# Side-chain recognition between a minibinder and a plant sulfotransferase

The target was a sulfotransferase from fabids, possibly one domain of it: MILFLSLNTLSMMVYICRNPFDTFVSSWMFVNKIKPPSMPTLSLEEAFEMYCNGSVGFGPVWNHMLGYWNESKERPKNVLFLKYEDLKEDVVFHLKKLAKFLECPFTLEEESEGVIENIIKLCSFEKMKELEVNKIGRFGRNFENKFLFRKGEIGDWTNYLASSMVEKLSKIFEEKLGGSGLNFRVK

The starting design was a 66-residue minibinder: MSEEEKSVEEFLKKIEEEADKEPISFPIAAVEMYGIKVKKIDEEKGTLTVRVKFKDGTKKTYILNV

Folding the sequences together gives this model.
Amino acid sequence: MILFLSLNTLSMMVYICRNPFDTFVSSWMFVNKIKPPSMPTLSLEEAFEMYCNGSVGFGPVWNHMLGYWNESKERPKNVLFLKYEDLKEDVVFHLKKLAKFLECPFTLEEESEGVIENIIKLCSFEKMKELEVNKIGRFGRNFENKFLFRKGEIGDWTNYLASSMVEKLSKIFEEKLGGSGLNFRVK
Amino acid sequence: MSEEEKSVEEFLKKIEEEADKEPISFPIAAVEMYGIKVKKIDEEKGTLTVRVKFKDGTKKTYILNV
């Protein structure tokens, strides 16, 4: 997910990505669930080949991912790169990082009083009430929907991918992202 | 409109509806599994432009809100 924010004349972008193993499995399960009857059901193997080869368009998902990773290093005040797995592991830490990126860092008093934890709780209770409120804007709604309240397990791919698929995807991952500094927790 | 075209448009509409709830890597992966090319990602508009090549050789471009 990409969050584009305009503050005065400044553009800020928050890019959030998920590890490629879980992304594949989630996407494959979704497309088989929603496809029209006239479209073929993709076997796991067929879908995996298309995913690995990046047969169309902007190329493979990892090329897009790497582009924003590099932008976050080149323009750290304008692009923030977040890993879904890191958010799931420590939401508080990453909310602090986001607040700092938006030039609105939490104070030590706010942190000591549990303000960040209360914000997380409030967003949970207010999500259904405020999703349709225009005053929250695209940033607040999309961030809550996609990061604070989404409940996906890390490592679900282990229930689906054969060892040969894991080896292939790991090799592509090393070839495409090796040396970039971009790594993912996959388990 | 052909049955293939109708099916693809229905598929893309359902992806568009789910994409608001998912990381951008999700709709990209979903269309790529079916050989649909991603031509452009417009971050400011929140759109994904895709190009479909049908069996009869015709090509169509679609814009998804993501």

The site centered on the target's F24–I34 helix and the following loop, flanked by the N-terminal strand, the stretch from A47 to V61, and K146 and R150. The binder faced it with two helices, a strand and nearby loops. Nothing here was measured; every structure and outcome is a computed prediction. Each trial was compared with the best design so far, called the parent.

## 1. F11Q/E18G/E32Y/K45E

In the binder's first helix, F11 lay against target V31, I34, P36 and M39, and E18 against target F30. Binder E32, in the second helix, touched target V56, while loop residue K45 had no steady partner.

The variant was a large predicted regression, with no reliable pose. Losing an aromatic ring from a nonpolar patch was a plausible cause, though the changes could not be separated.

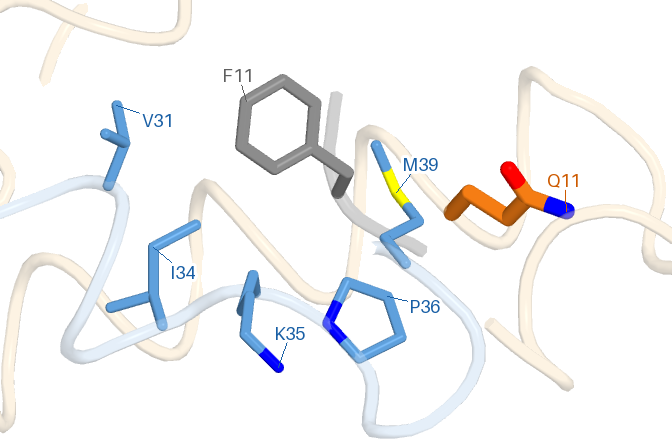
F11Q overlaid on the parent's pose near target V31, I34, P36 and M39, with the old side chain gray, the new one orange and target residues blue. Here and below, any dashes link polar atoms that lie close in one sampled model; some don't hold up in repeat predictions, and the text doesn't count them.

## 2. F26M

Binder F26, early in the second helix, rested on target S27 and F30.

With F26M, predicted binding improved, and the variant became the parent. Methionine kept those partners and reached target S26. Binder A30 also met target F30, although binder D20 lost a backbone hydrogen bond to target K146. A flexible chain probably fitted this surface better than a rigid ring.

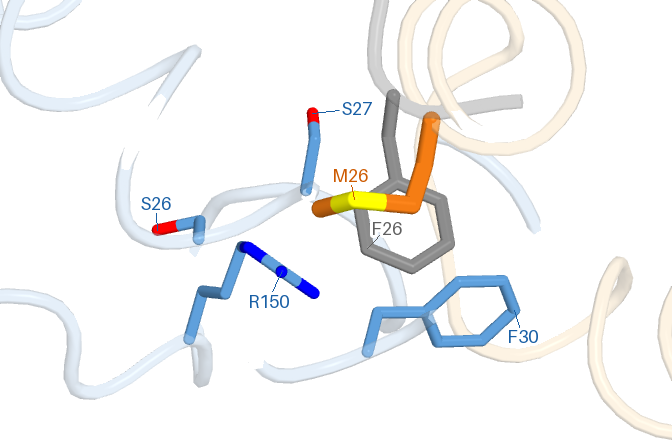
F26M beside target S26, S27, F30 and R150.

## 3. E10R/E18L

In the binder's first helix, E10 touched target P36 and E18 touched target F30.

The variant was predicted to be a much poorer binder and could not be placed confidently. The old contacts did not explain this, although removing two acids near target lysines may have been unfavorable.

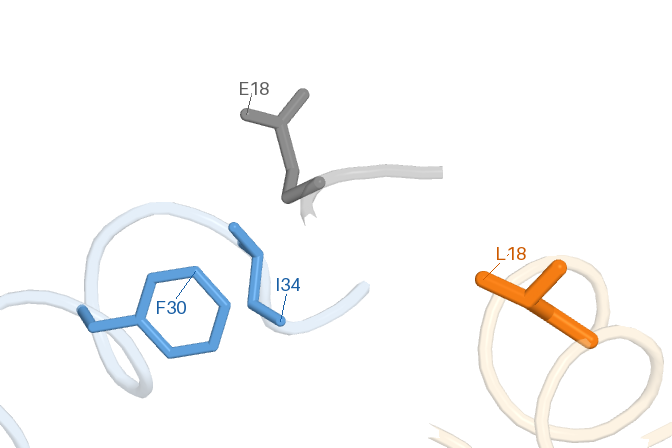
E18L overlaid on the parent's pose near target F30 and I34.

## 4. S25L

Binder S25, near the start of the second helix, made no lasting target contact.

S25L was a predicted step back from the parent. Leucine reached target V61, but binder E22 lost its backbone hydrogen bond to target K146. The added bulk may have shifted the neighboring loop, costing more than the new contact supplied.

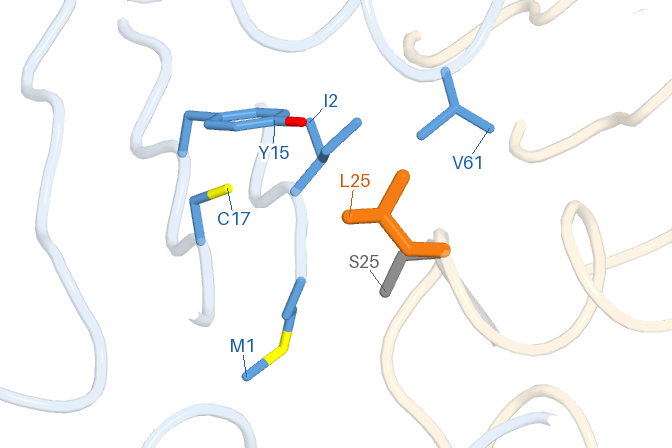
S25L near target M1, I2 and V61.

## 5. F11N/S25Q/Y34R/E44S

Binder F11 and second-helix Y34 shared target V31 and M39. Y34 also touched target P40 and L42 and hydrogen-bonded to the P40 backbone. Binder S25 had no steady partner, and loop residue E44 lay against target F4.

With these changes, predicted binding weakened sharply, and no dependable pose emerged. Polar replacements for both rings probably left the nonpolar patch poorly covered.

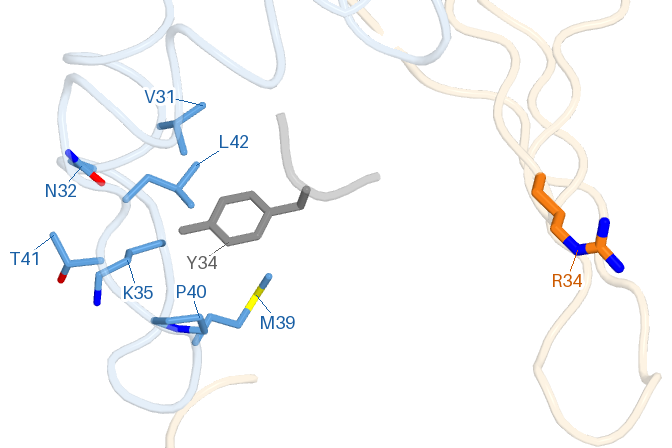
Y34R overlaid on the parent's pose near target V31, M39, P40 and L42.

## 6. F11N/Y34D

This trial changed only binder F11 and Y34, the aromatic pair covering target V31 and the loop around M39.

The result was a severely impaired binder in the prediction, with no settled pose. Asparagine and aspartate are short and costly to strip of water, which likely made them unsuitable here. The pair mattered, but neither ring's share was isolated.

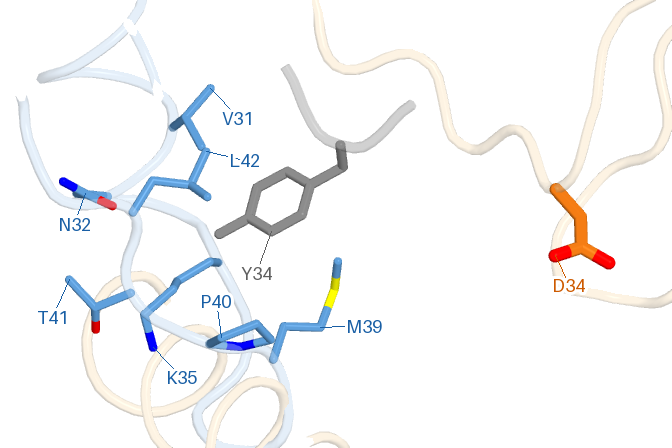
Y34D overlaid on the parent's pose near target V31, M39, P40 and L42.

## 7. A30R

Binder A30, midway along the second helix, sat against target F30.

A30R was a large predicted regression and left the pose uncertain. Alanine allows helices to approach closely, and there was probably no room for a long, charged side chain.

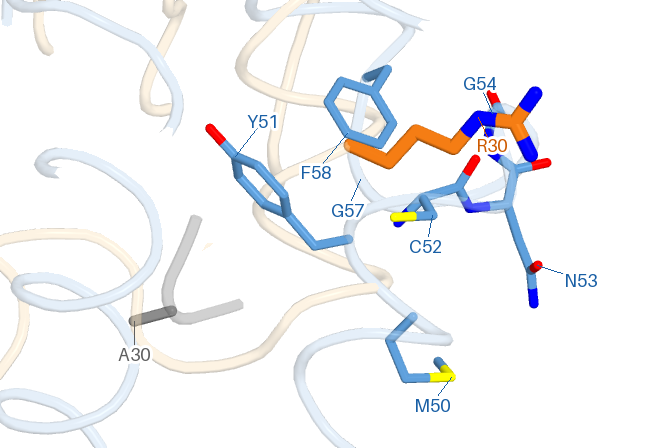
A30R overlaid on the parent's pose, with target M50, Y51 and F58.

## 8. K14H/M26W/E32P/E44K

Binder K14, in the first helix, touched target I34, and M26 covered target S26, S27 and F30. Binder E32 only grazed target M50 and P60, while E44 met target F4.

With this set, computed binding fell steeply, and no credible pose was found. Proline could have disrupted the helix, or tryptophan crowded the space that suited methionine, but no single change could be blamed.

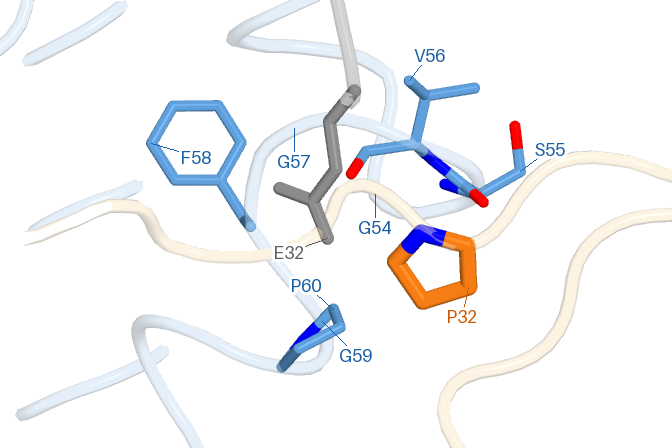
E32P overlaid on the parent's pose near target V56, G57, F58 and P60.

## 9. I24Q/E32L

In the binder's second helix, I24 rested on target I2, and E32 brushed target M50 and P60.

This variant was predicted to be a far weaker binder, without a trustworthy pose. Glutamine may have been a poor partner for target I2, but such modest contacts hardly explained the size of the loss.

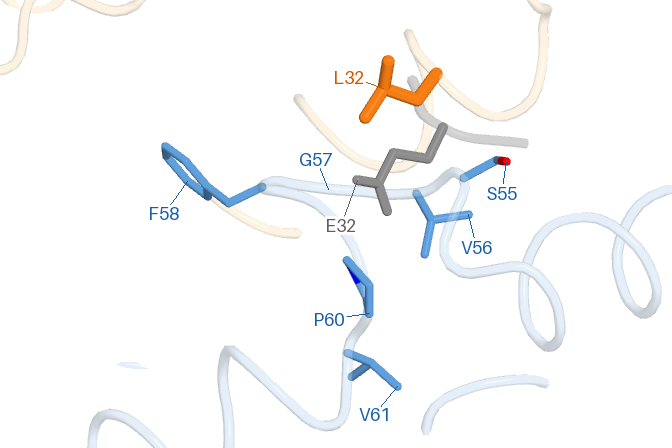
E32L near target V56, G57, F58 and P60.

## 10. K14R/I24V/M33Y/E43Y

Binder K14 touched target I34, and I24 touched target I2. Binder M33, in the second helix, lay among target F24, S27, W28 and A47. Loop residue E43 leaned on and hydrogen-bonded to target H64 and Y68.

The combination was a predicted improvement and became the parent. Binder Y33 hydrogen-bonded to target S27 and contacted V31, L42, A47, M50 and V56. Binder Y43 settled on target I2, F4 and M13. Binder R14 added a hydrogen bond to the target I34 backbone, whereas V24 scarcely reached target I2. Elsewhere, binder I28 moved from target V61 to F58, and binder Y34 lost target L42.

The tyrosines plausibly suited these largely nonpolar surfaces, though credit belonged to the whole set.

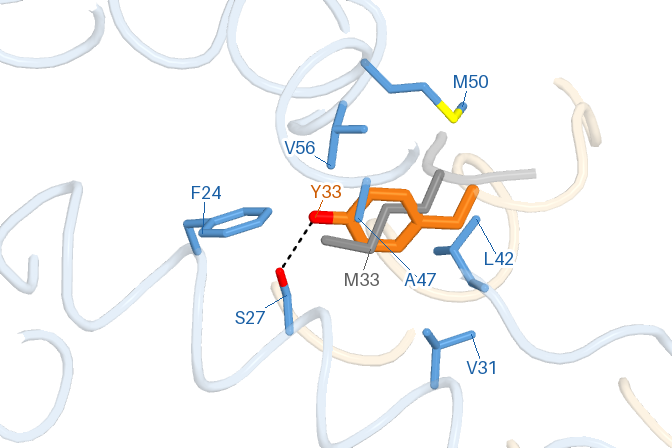
M33Y among target F24, S27, V31, L42, A47, M50 and V56.

## 11. E22Q

Binder E22, between the helices, touched target F30, hydrogen-bonded through the backbone to target K146 and formed a salt bridge with target R150.

With E22Q, predicted binding weakened greatly. Glutamine kept the first two interactions, and binder Y34 gained target K35, but the salt bridge disappeared. Since the two side chains are nearly the same shape, the negative charge was probably what mattered.

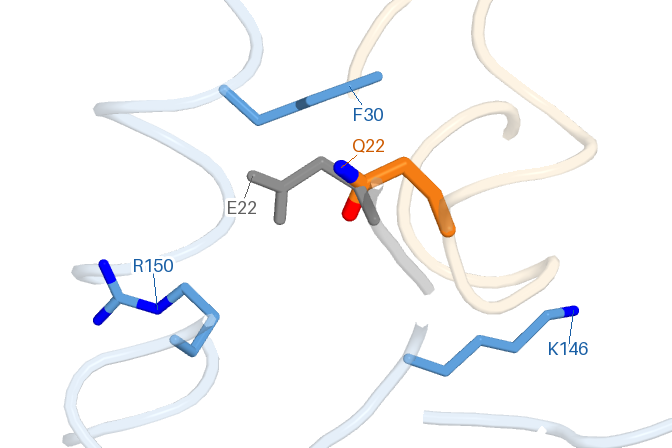
E22Q beside target F30, K146 and R150.

## 12. K55E/K59E

Neither binder K55, in a loop, nor K59, in the third strand, had steady contact with the target.

The prediction was a badly impaired binder with no reliable pose. Interface contacts offered no explanation; the charge reversals may have affected the binder's fold or overall electrostatics.

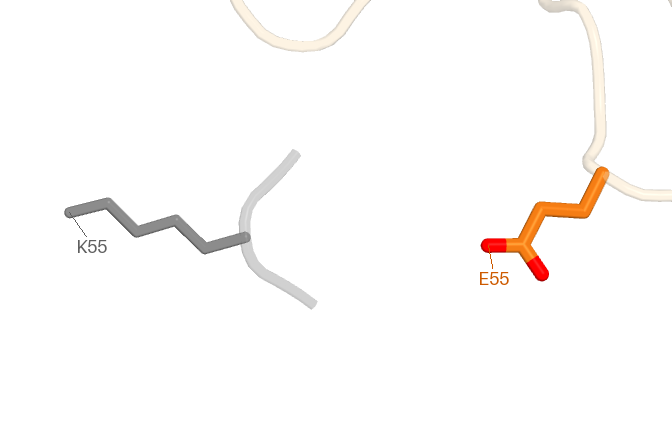
K55E overlaid on the parent's pose, with no target residue close enough to be drawn.

## 13. R14E

Binder R14 lay against target I34 and hydrogen-bonded to its backbone.

R14E was a large predicted regression, and the variant could not be positioned with confidence. The exposed carbonyls at a helix end favor positive hydrogen-bond donors. Lysine and arginine could probably serve this role, whereas glutamate could not.

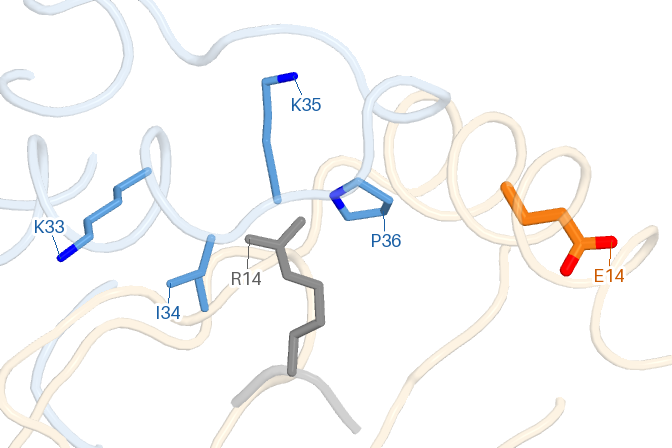
R14E overlaid on the parent's pose near target K33, I34, K35 and P36.

## 14. P27L/K39L

Binder P27, in the second helix, made only glancing contact with target F30. Binder K39, in the first strand, had no steady partner.

With P27L/K39L, modelled binding improved, and both changes were carried forward. Binder L27 packed against target F30 and binder Y34 gained target K35, while L39 still made no steady contact. Better coverage of the target's ring was the likeliest reason, although neither change was tried alone.

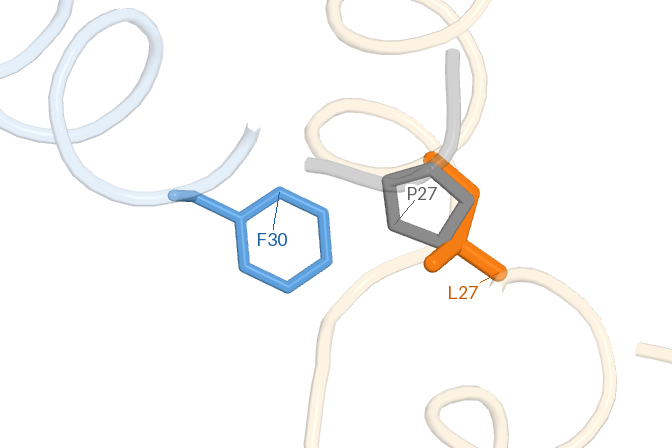
P27L beside target F30.

## 15. S7T/E44Q

Binder S7, in the first helix, hydrogen-bonded to target S38. Binder E44 touched target F4 and hydrogen-bonded to target S6.

The variant was predicted to be a roughly equivalent binder, and the parent was retained. Binder T7 kept the hydrogen bond and added target M39, and binder R14 met target K35, but Q44 merely brushed target S6. Gains and losses may have cancelled, or all been minor.

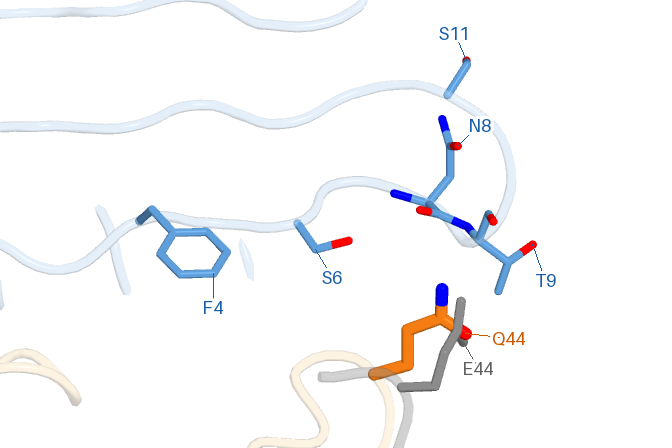
E44Q near target F4 and S6.

## 16. E32A

Binder E32 now lay against target V56 and hydrogen-bonded to the backbone of target G57 and F58.

E32A was a predicted regression from the parent. Alanine touched only target G57. Backbone amides in this loop probably favored a carboxylate, consistent with the poor showing of tyrosine, proline and leucine here, although those came with other changes.

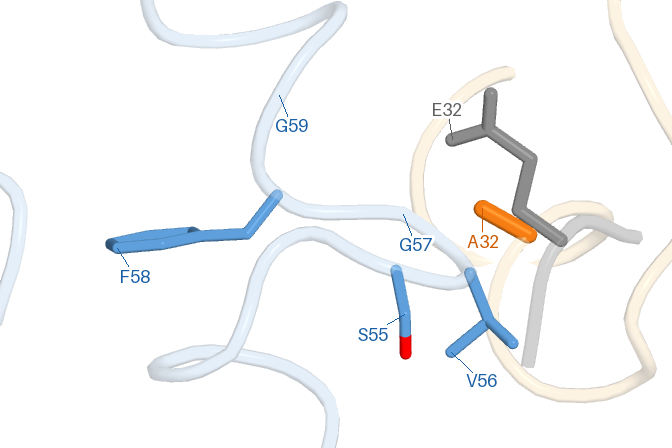
E32A beside target V56, G57 and F58.

## What the target favors

The best design came from trial 14 and was predicted to bind far better than the start, with a confidently modelled interface. It carried K14R/I24V/F26M/P27L/M33Y/K39L/E43Y: MSEEEKSVEEFLKRIEEEADKEPVSMLIAAVEYYGIKVLKIDYEKGTLTVRVKFKDGTKKTYILNV

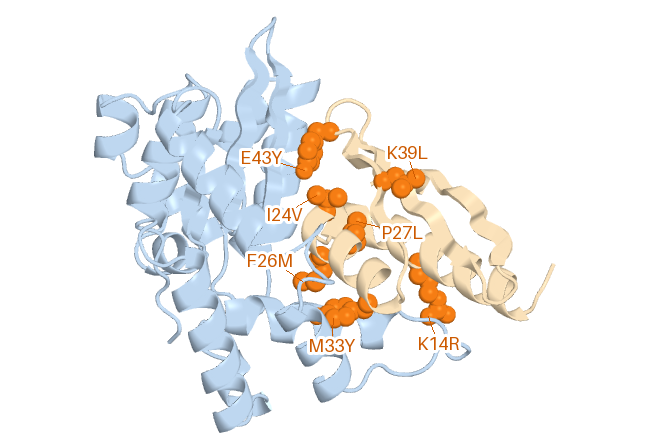
The final complex, with the target pale blue, the binder pale orange and side chains that differ from the start as orange spheres.

The predictions favor a nonpolar center. Target F30 was best served by flexible methionine at binder position 26, leucine at 27 and a small residue at 30. Binder F11 and Y34 covered target V31 and the adjoining loop. Tyrosines at binder positions 33 and 43, introduced within a larger set, occupied the surfaces near target M50 and F4, respectively.

Around this center, the predictions favor specific polar partners: binder E22 for target R150, a long basic residue at binder 14 for the target I34 backbone, and binder E32 for the backbone of target G57 and F58. They disfavor removing or reversing those charges, replacing the F11 and Y34 pair with polar residues, and adding bulk at binder 25 or 30. Even away from the interface, making both binder K55 and K59 acidic was predicted to be costly.